Student: The target is a DUF5672 domain-containing protein from Rotaria.

Target sequence: MTPLDFPRVDFTGSEHINLLLTSASFWHQVQGEKILYFQTDSAICSNSSYKLTDFLQYDFTGVPWHRGGSYNGGFSLRSRKKLLHLLESNRARYRLHETNEDVWLSRNLPHVNARIASTHVANKFSVESIYHPRPFAVHKPYFKVLSPVNMKLLCNGCPEVITISFYC

Starting binder: MSRPARRLDALLEQLKKLLRAAMRKSSSKTPGVPVFVVDDDDADEEELAEFDRLFMEVMRKYNEAKRAKR

The predicted pose of the binder on its target:
Amino acid sequence: MTPLDFPRVDFTGSEHINLLLTSASFWHQVQGEKILYFQTDSAICSNSSYKLTDFLQYDFTGVPWHRGGSYNGGFSLRSRKKLLHLLESNRARYRLHETNEDVWLSRNLPHVNARIASTHVANKFSVESIYHPRPFAVHKPYFKVLSPVNMKLLCNGCPEVITISFYC
Amino acid sequence: MSRPARRLDALLEQLKKLLRAAMRKSSSKTPGVPVFVVDDDDADEEELAEFDRLFMEVMRKYNEAKRAKR
């Protein structure tokens, strides 16, 4: 039995991720109900006030930004059951090139009654553009979406950021 | 070792294999590493605490390896 059965096409990195994570075939092959997906430009903080299991009640949490309503999925915890329900339903259809998978999934998962972490909860889970002193994780804070002061504070609270950023 | 602990060990071994593959570094910036988290409807507080501890130990070793490659 092959673990994954996806077409191998020459996509950009984001197109590959978008196709993979919106494929029902991929999620059917996944073992486990609550799935932590993370990109290698993420760091998990040993000094965090939180544990991974603090977030298991949610069907989706990711990296929040100030606008709200959706999440960056580069560090995310997801329910396999709810994702498959959405992807196999007729309630919403993902269209490649209109939006990235993480934005689409987080916006559309409410159609299947998924429990999505609030921005406040998601800020405990992972930081990109909204500072938290002791988050569970950090994803890609390099793009100056944090002030230099907040970046230094983040690196102090999460020393592991040095593995993904030169600005510690 | 209890039955839930055996499932946690298997999930953590899969995580270690995925992280080693990510550390090998390919020419592509491919997607992140999927991590399978045990369904928590049967787990008590002690089982969840043990999972959290083991998960963080695996991630500590991963971070040490990443730091050494810089």

Tutor: All the structures and binding effects we discuss are predictions, not measurements.

Student: Is the V35->I/K66->R mutant a stronger binder?

Tutor: Yes, it's predicted to be stronger. In the binder's strand, V35 only grazes the target, whereas the longer isoleucine settles against target L4, V30, I35 and Y37. In helix 2, binder R66 keeps the lysine's hydrogen bond to the target's T40 backbone and trades the one to S42 for one to T163. Fuller hydrophobic packing may help, but the two replacements share the credit. This mutant becomes the parent, the design we build on.

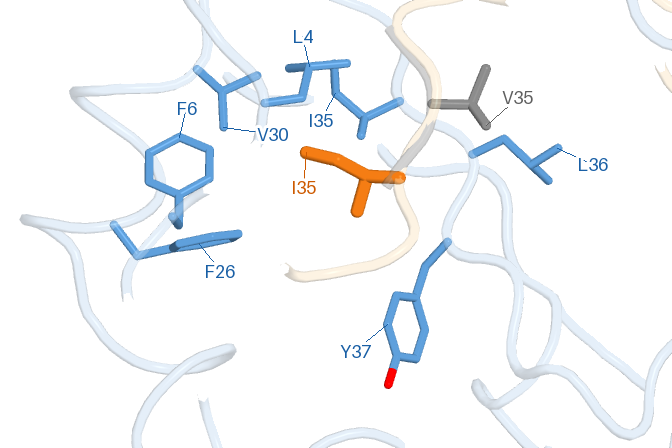
V35->I, with the old side chain gray, the new one orange, and target residues including L4, V30, I35 and Y37 blue. These views use one predicted model apiece and draw its polar contacts as dashes; the text goes by what most predictions agree on, which may be fewer bonds.

Student: Would K17->Q/K29->L/D41->N hurt how this binder sticks to the target?

Tutor: No, the prediction shows no real effect. Binder position 29 exchanges a like charge near target R8 for packing against H16. However, binder position 41 loses its salt bridge to target K81, and position 17 its hydrogen bond to the target's L4 backbone. Gains and losses may cancel, and the parent stays.

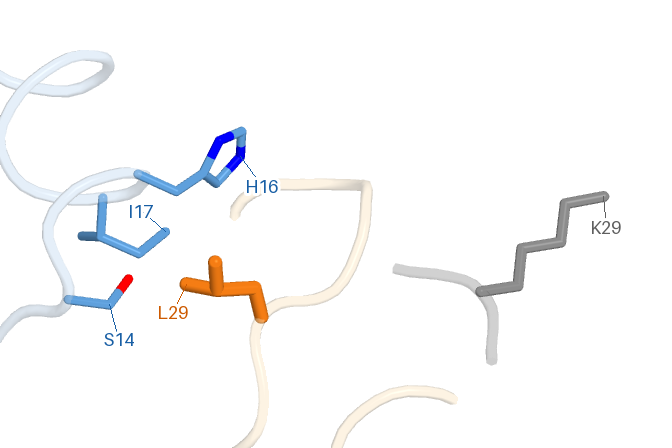
K29->L near target S14, H16 and I17, with the old binder laid onto the new pose.

Student: Is binding worse or better with P34->V?

Tutor: Far better, as modelled. Both residues lie against target F38 and share a backbone hydrogen bond with it. With valine, binder G32 gains a backbone bond to target T40, and binder P31 meets target Q39 and D41, although some packing is lost, including that between position 34 and target Y37. Valine favors an extended backbone and has the amide hydrogen that proline lacks, so it probably helps the strand pair with the target's. This is the new parent.

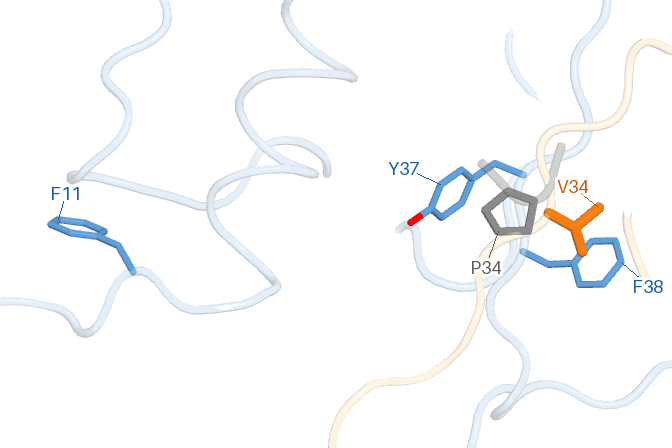
P34->V beside target F11, Y37 and F38.

Student: Does G32->S/M56->W/Y62->N make a stronger binder?

Tutor: No, a weaker one is predicted. Binder S32 keeps the bonds to target T40, and position 62 loses only a marginal contact there. Binder W56 reaches target C45 and S46 but leaves F136, while its neighbor F55 loses target I44 and F136. The bulky tryptophan may disturb this hydrophobic patch, though it isn't tested alone. We keep the parent.

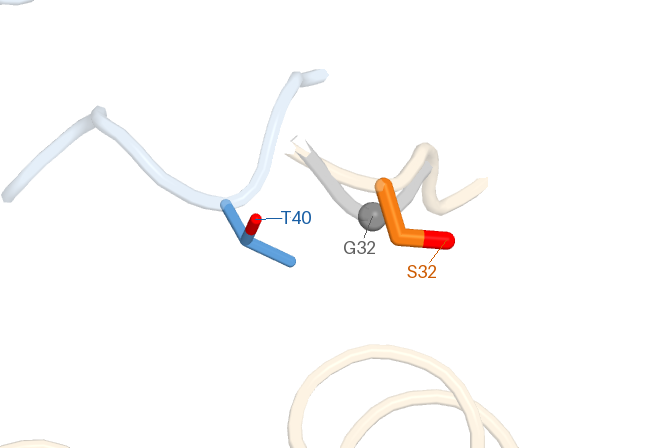
G32->S next to target T40.

Student: Would K17->Q alone hurt binding?

Tutor: No, it's expected to make no real difference. In this parent, neither lysine nor glutamine at that helix 1 position holds a lasting contact with the target. The replacement isn't kept.

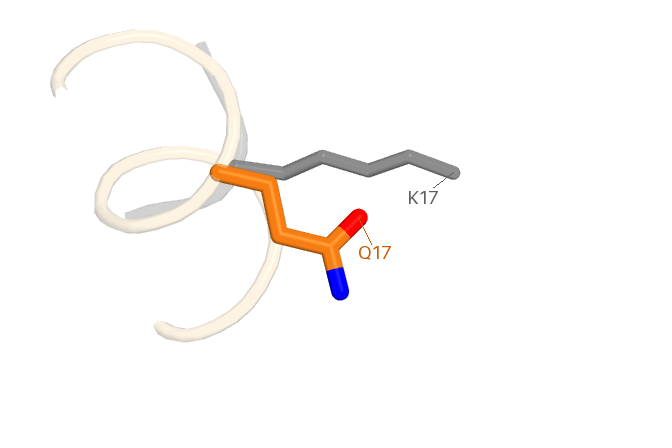
K17->Q, with no target residue close enough to draw.

Student: Is binding worse or better with D9->R/D39->S?

Tutor: Neither; predicted binding is about unchanged. Binder positions 9, in helix 1, and 39, in a loop, have no stable partner on the target before or after, which may be why their charges matter little. The parent stands.

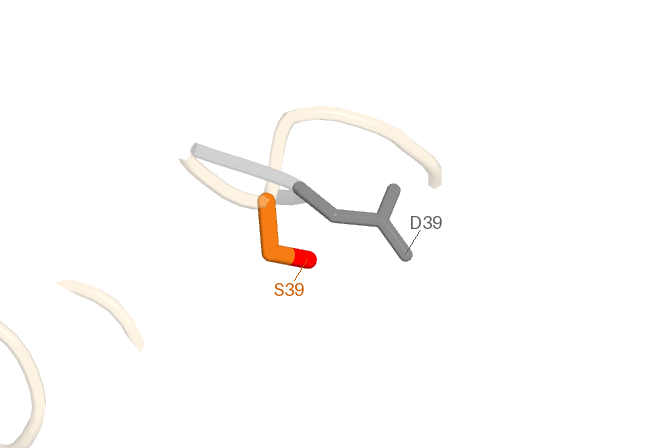
D39->S, with no target residue within drawing range.

Student: Is the S26->L/R70->Y mutant a stronger binder?

Tutor: No, it's computed to be far weaker. The binder's loop residue S26 hydrogen-bonds to target T40, while leucine, with no hydroxyl, finds no lasting contact. At the binder's tip, arginine and tyrosine both just brush target I162. The lost bond is the likelier cause, but the effects aren't separated. Both replacements are dropped.

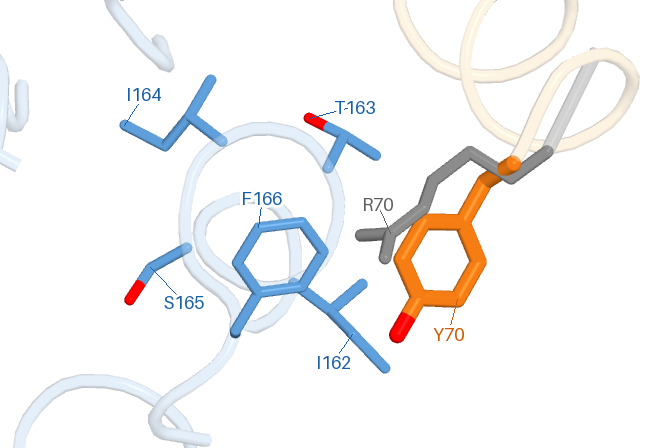
R70->Y near target I162, T163 and F166.

Student: Would K17->Q/G32->R/D40->Y hurt the binder's grip?

Tutor: No, likely no real effect, going by the model. Binder R32 preserves the backbone bonds to target T40 and rests against target R8, at the price of bringing two positive charges together. Binder Q17 and Y40 don't engage the target. Elsewhere, contacts form with target G32 and E33 and lapse with Q39, L56 and F136. The parent remains.

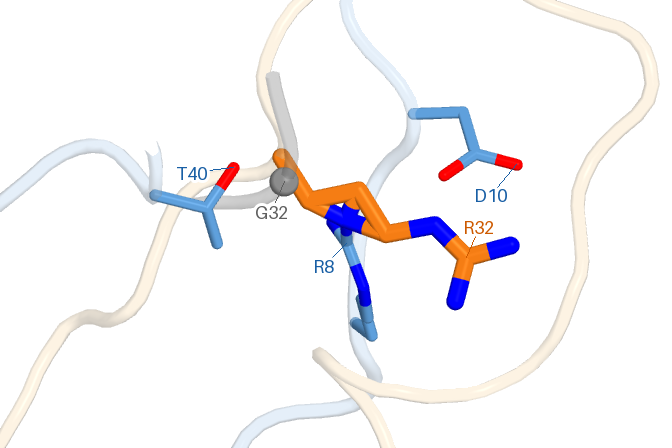
G32->R with target R8, D10 and T40.

Student: Is binding worse or better with K69->L?

Tutor: Far worse, by prediction. Neither side chain, late in binder helix 2, makes a steady contact with the target. Binder R66 loses a hydrogen bond to the target's S42 backbone while gaining packing on T40, and binder P31 leaves target Q39. These small shifts don't explain so large a drop. The lysine stays.

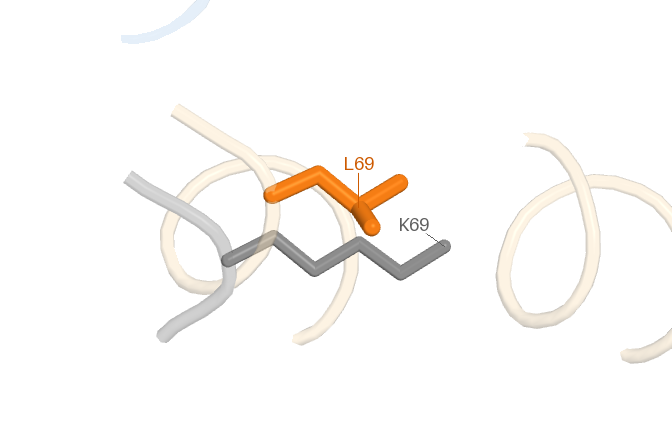
K69->L, with no target residue near enough to show.

Student: Is the V33->P/R67->L mutant a stronger binder?

Tutor: No, it's predicted to be far weaker. In the binder's strand, P33 keeps target Y37 and adds I17, but binder P31 loses target Q39. In helix 2, binder L67 leans on target T163 just as arginine does. Proline may distort the strand, though this pair alone can't assign blame. Neither is carried forward.

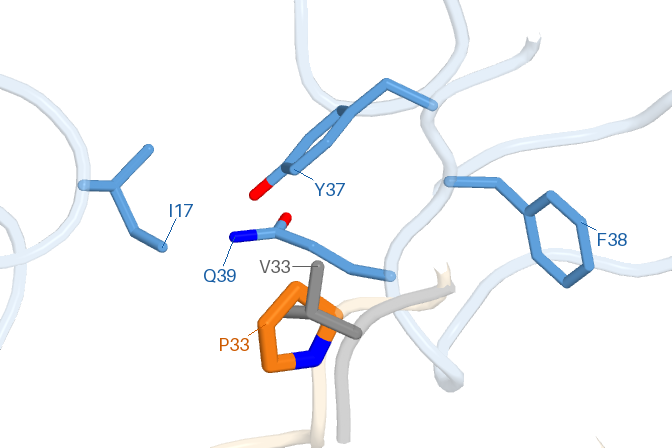
V33->P among target I17, Y37, F38 and Q39.

Student: Would V34->A/D41->E hurt how the binder sticks?

Tutor: Yes, it's predicted to hurt. Binder A34 retains the backbone bond to target F38 but no longer packs against that residue. Binder position 41 skims target E33 either way. Other contacts shift too, so it's only an inference that position 34 needs valine's branched side chain as well as its backbone. The parent is unchanged.

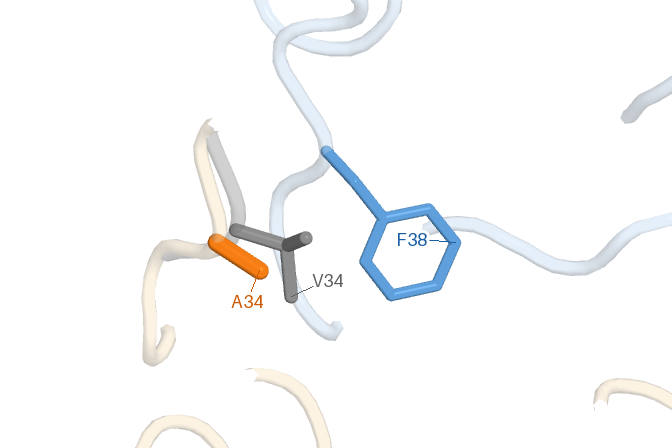
V34->A beside target F38.

Student: Is binding worse or better with F36->L/V37->P/V38->I?

Tutor: Better, in the prediction. All three lie in the binder's strand. Binder L36 keeps the backbone bond to the target's own L36, though the packing there goes. Binder position 37 shifts from target Q31 and G32 to the hydrophobic V30. Binder I38 holds on to target K34, gives up L56 and adds a backbone bond to E33. Longer strand pairing could be the benefit, but no replacement is isolated. All three enter the parent.

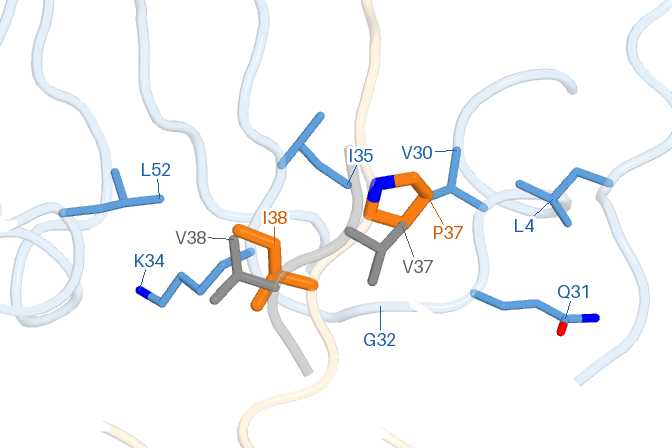
V38->I and V37->P near target V30, Q31, G32 and K34.

Student: On this parent, does K17->Q give a stronger binder?

Tutor: No, it's expected to bind about as well. Binder position 17 again has no persistent target contact with either side chain, and the lysine is retained.

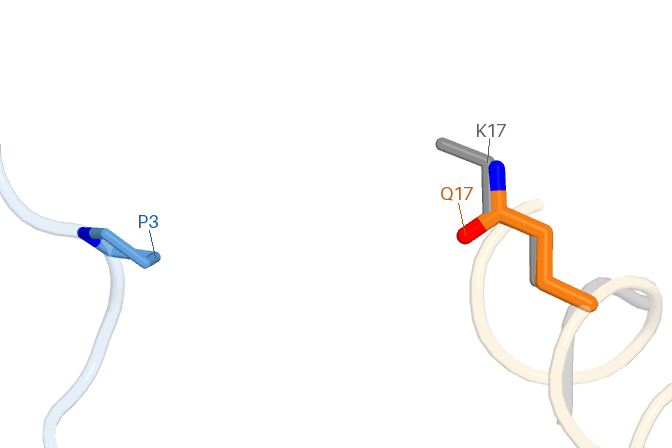
K17->Q with target P3.

Student: Would V33->P/R67->L hurt in this background?

Tutor: Yes, it's predicted to hurt badly. Binder P33 touches target F11, I17 and Q39 as well as Y37, yet binder L19, S26 and P31 lose their contacts with target F38, T40 and Q39, respectively. Binder L67 also can't make arginine's hydrogen bond to the target's P159 backbone. We stay with the parent.

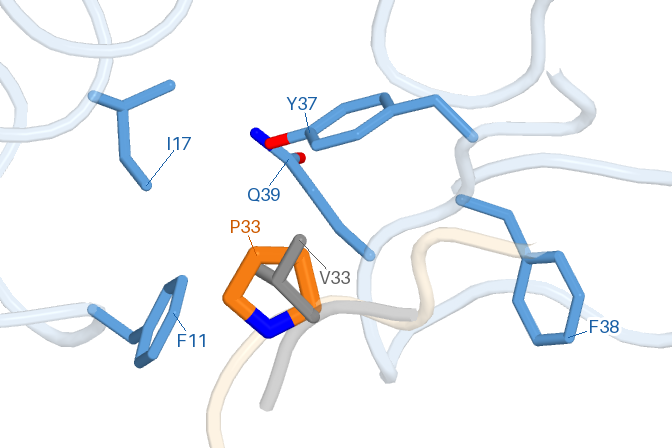
V33->P with target F11, I17, Y37, F38 and Q39.

Student: Is binding worse or better with V33->P by itself?

Tutor: Far worse, as computed, so this replacement is enough for a large loss. Proline adds contacts with target I17 and Q39, but binder L19, S26 and P31 lose the same partners again. Its ring restricts the backbone and removes an amide hydrogen, which plausibly displaces the preceding loop and helix. A residue can gain contacts while the interface around it suffers. Valine stays.

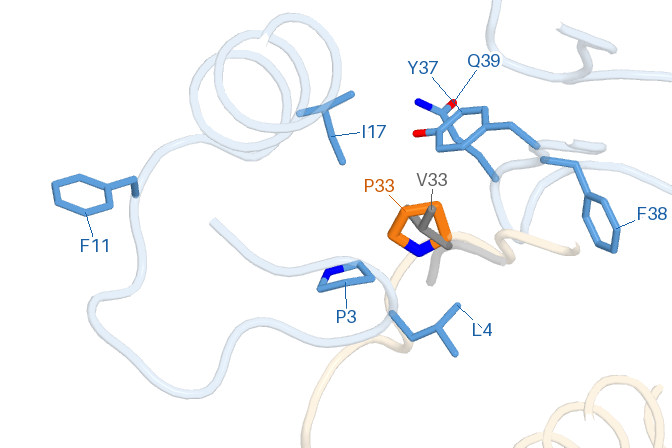
V33->P surrounded by target residues including I17, Y37, F38 and Q39.

Student: Is the K17->Q/G32->R/R67->L mutant a stronger binder?

Tutor: No, it's modelled as weaker. Binder R32 keeps the bonds to target T40, but binder L67 forfeits the bond to target P159. Binder S26, P31 and M56 also lose contacts with target T40, Q39 and F136, respectively. The first two replacements appear in neutral mutants, so suspicion falls on R67->L, although it's never tested alone. The parent is kept.

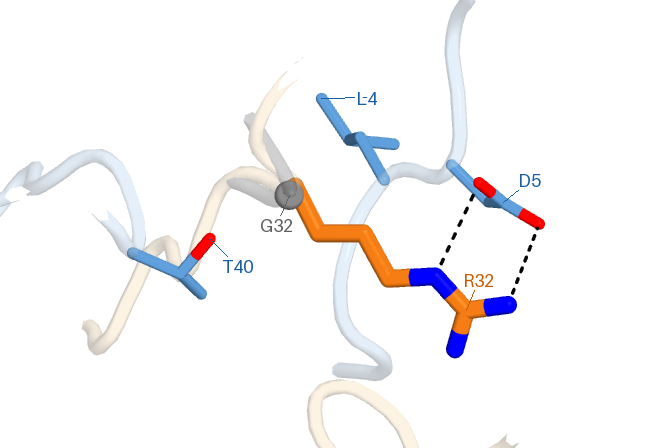
G32->R near target L4, D5 and T40.

Student: Which design comes out best overall?

Tutor: The current parent, carrying P34->V/V35->I/F36->L/V37->P/V38->I/K66->R. It's predicted to bind far better than the starting design, and its interface is modelled with confidence.

Final binder: MSRPARRLDALLEQLKKLLRAAMRKSSSKTPGVVILPIDDDDADEEELAEFDRLFMEVMRKYNEARRAKR

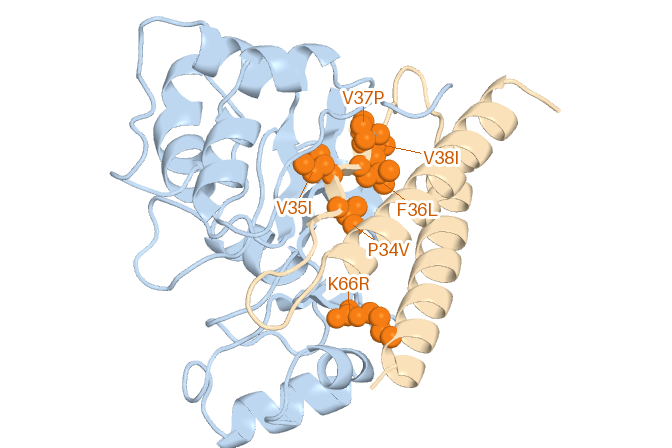
The whole final complex, with the target pale blue, the binder pale orange, and side chains that differ from the start as orange spheres.

Student: What does this target want from a binder?

Tutor: The predictions favor a strand that pairs with the target's, using backbone bonds from binder positions 32, 34, 36 and 38 to target T40, F38, L36, K34 and E33. Branched hydrophobic side chains suit it: valine at 33 against target Y37, valine at 34 against target F38, and isoleucine at 35 against target F26 and Y37.

Helix 2 supplies the other main contact surface, though much of it goes untested. Binder F55, M56 and M59 cover the hydrophobic patch around target I44, and binder D52 hydrogen-bonds to target L52 and T53. Long hydrogen-bond donors, here arginines at binder 66 and 67, reach the target's backbone. In the loop before the strand, the small polar S26 bonds to target T40.

The predictions argue against proline at binder 33 or 34, although it's accommodated at 37, and against leucine at 69, for reasons the contacts leave unclear. With less certainty, since they come from combined replacements, they also disfavor alanine at 34, tryptophan at 56, and leucine in place of the hydrogen-bonding side chains at 26 and 67.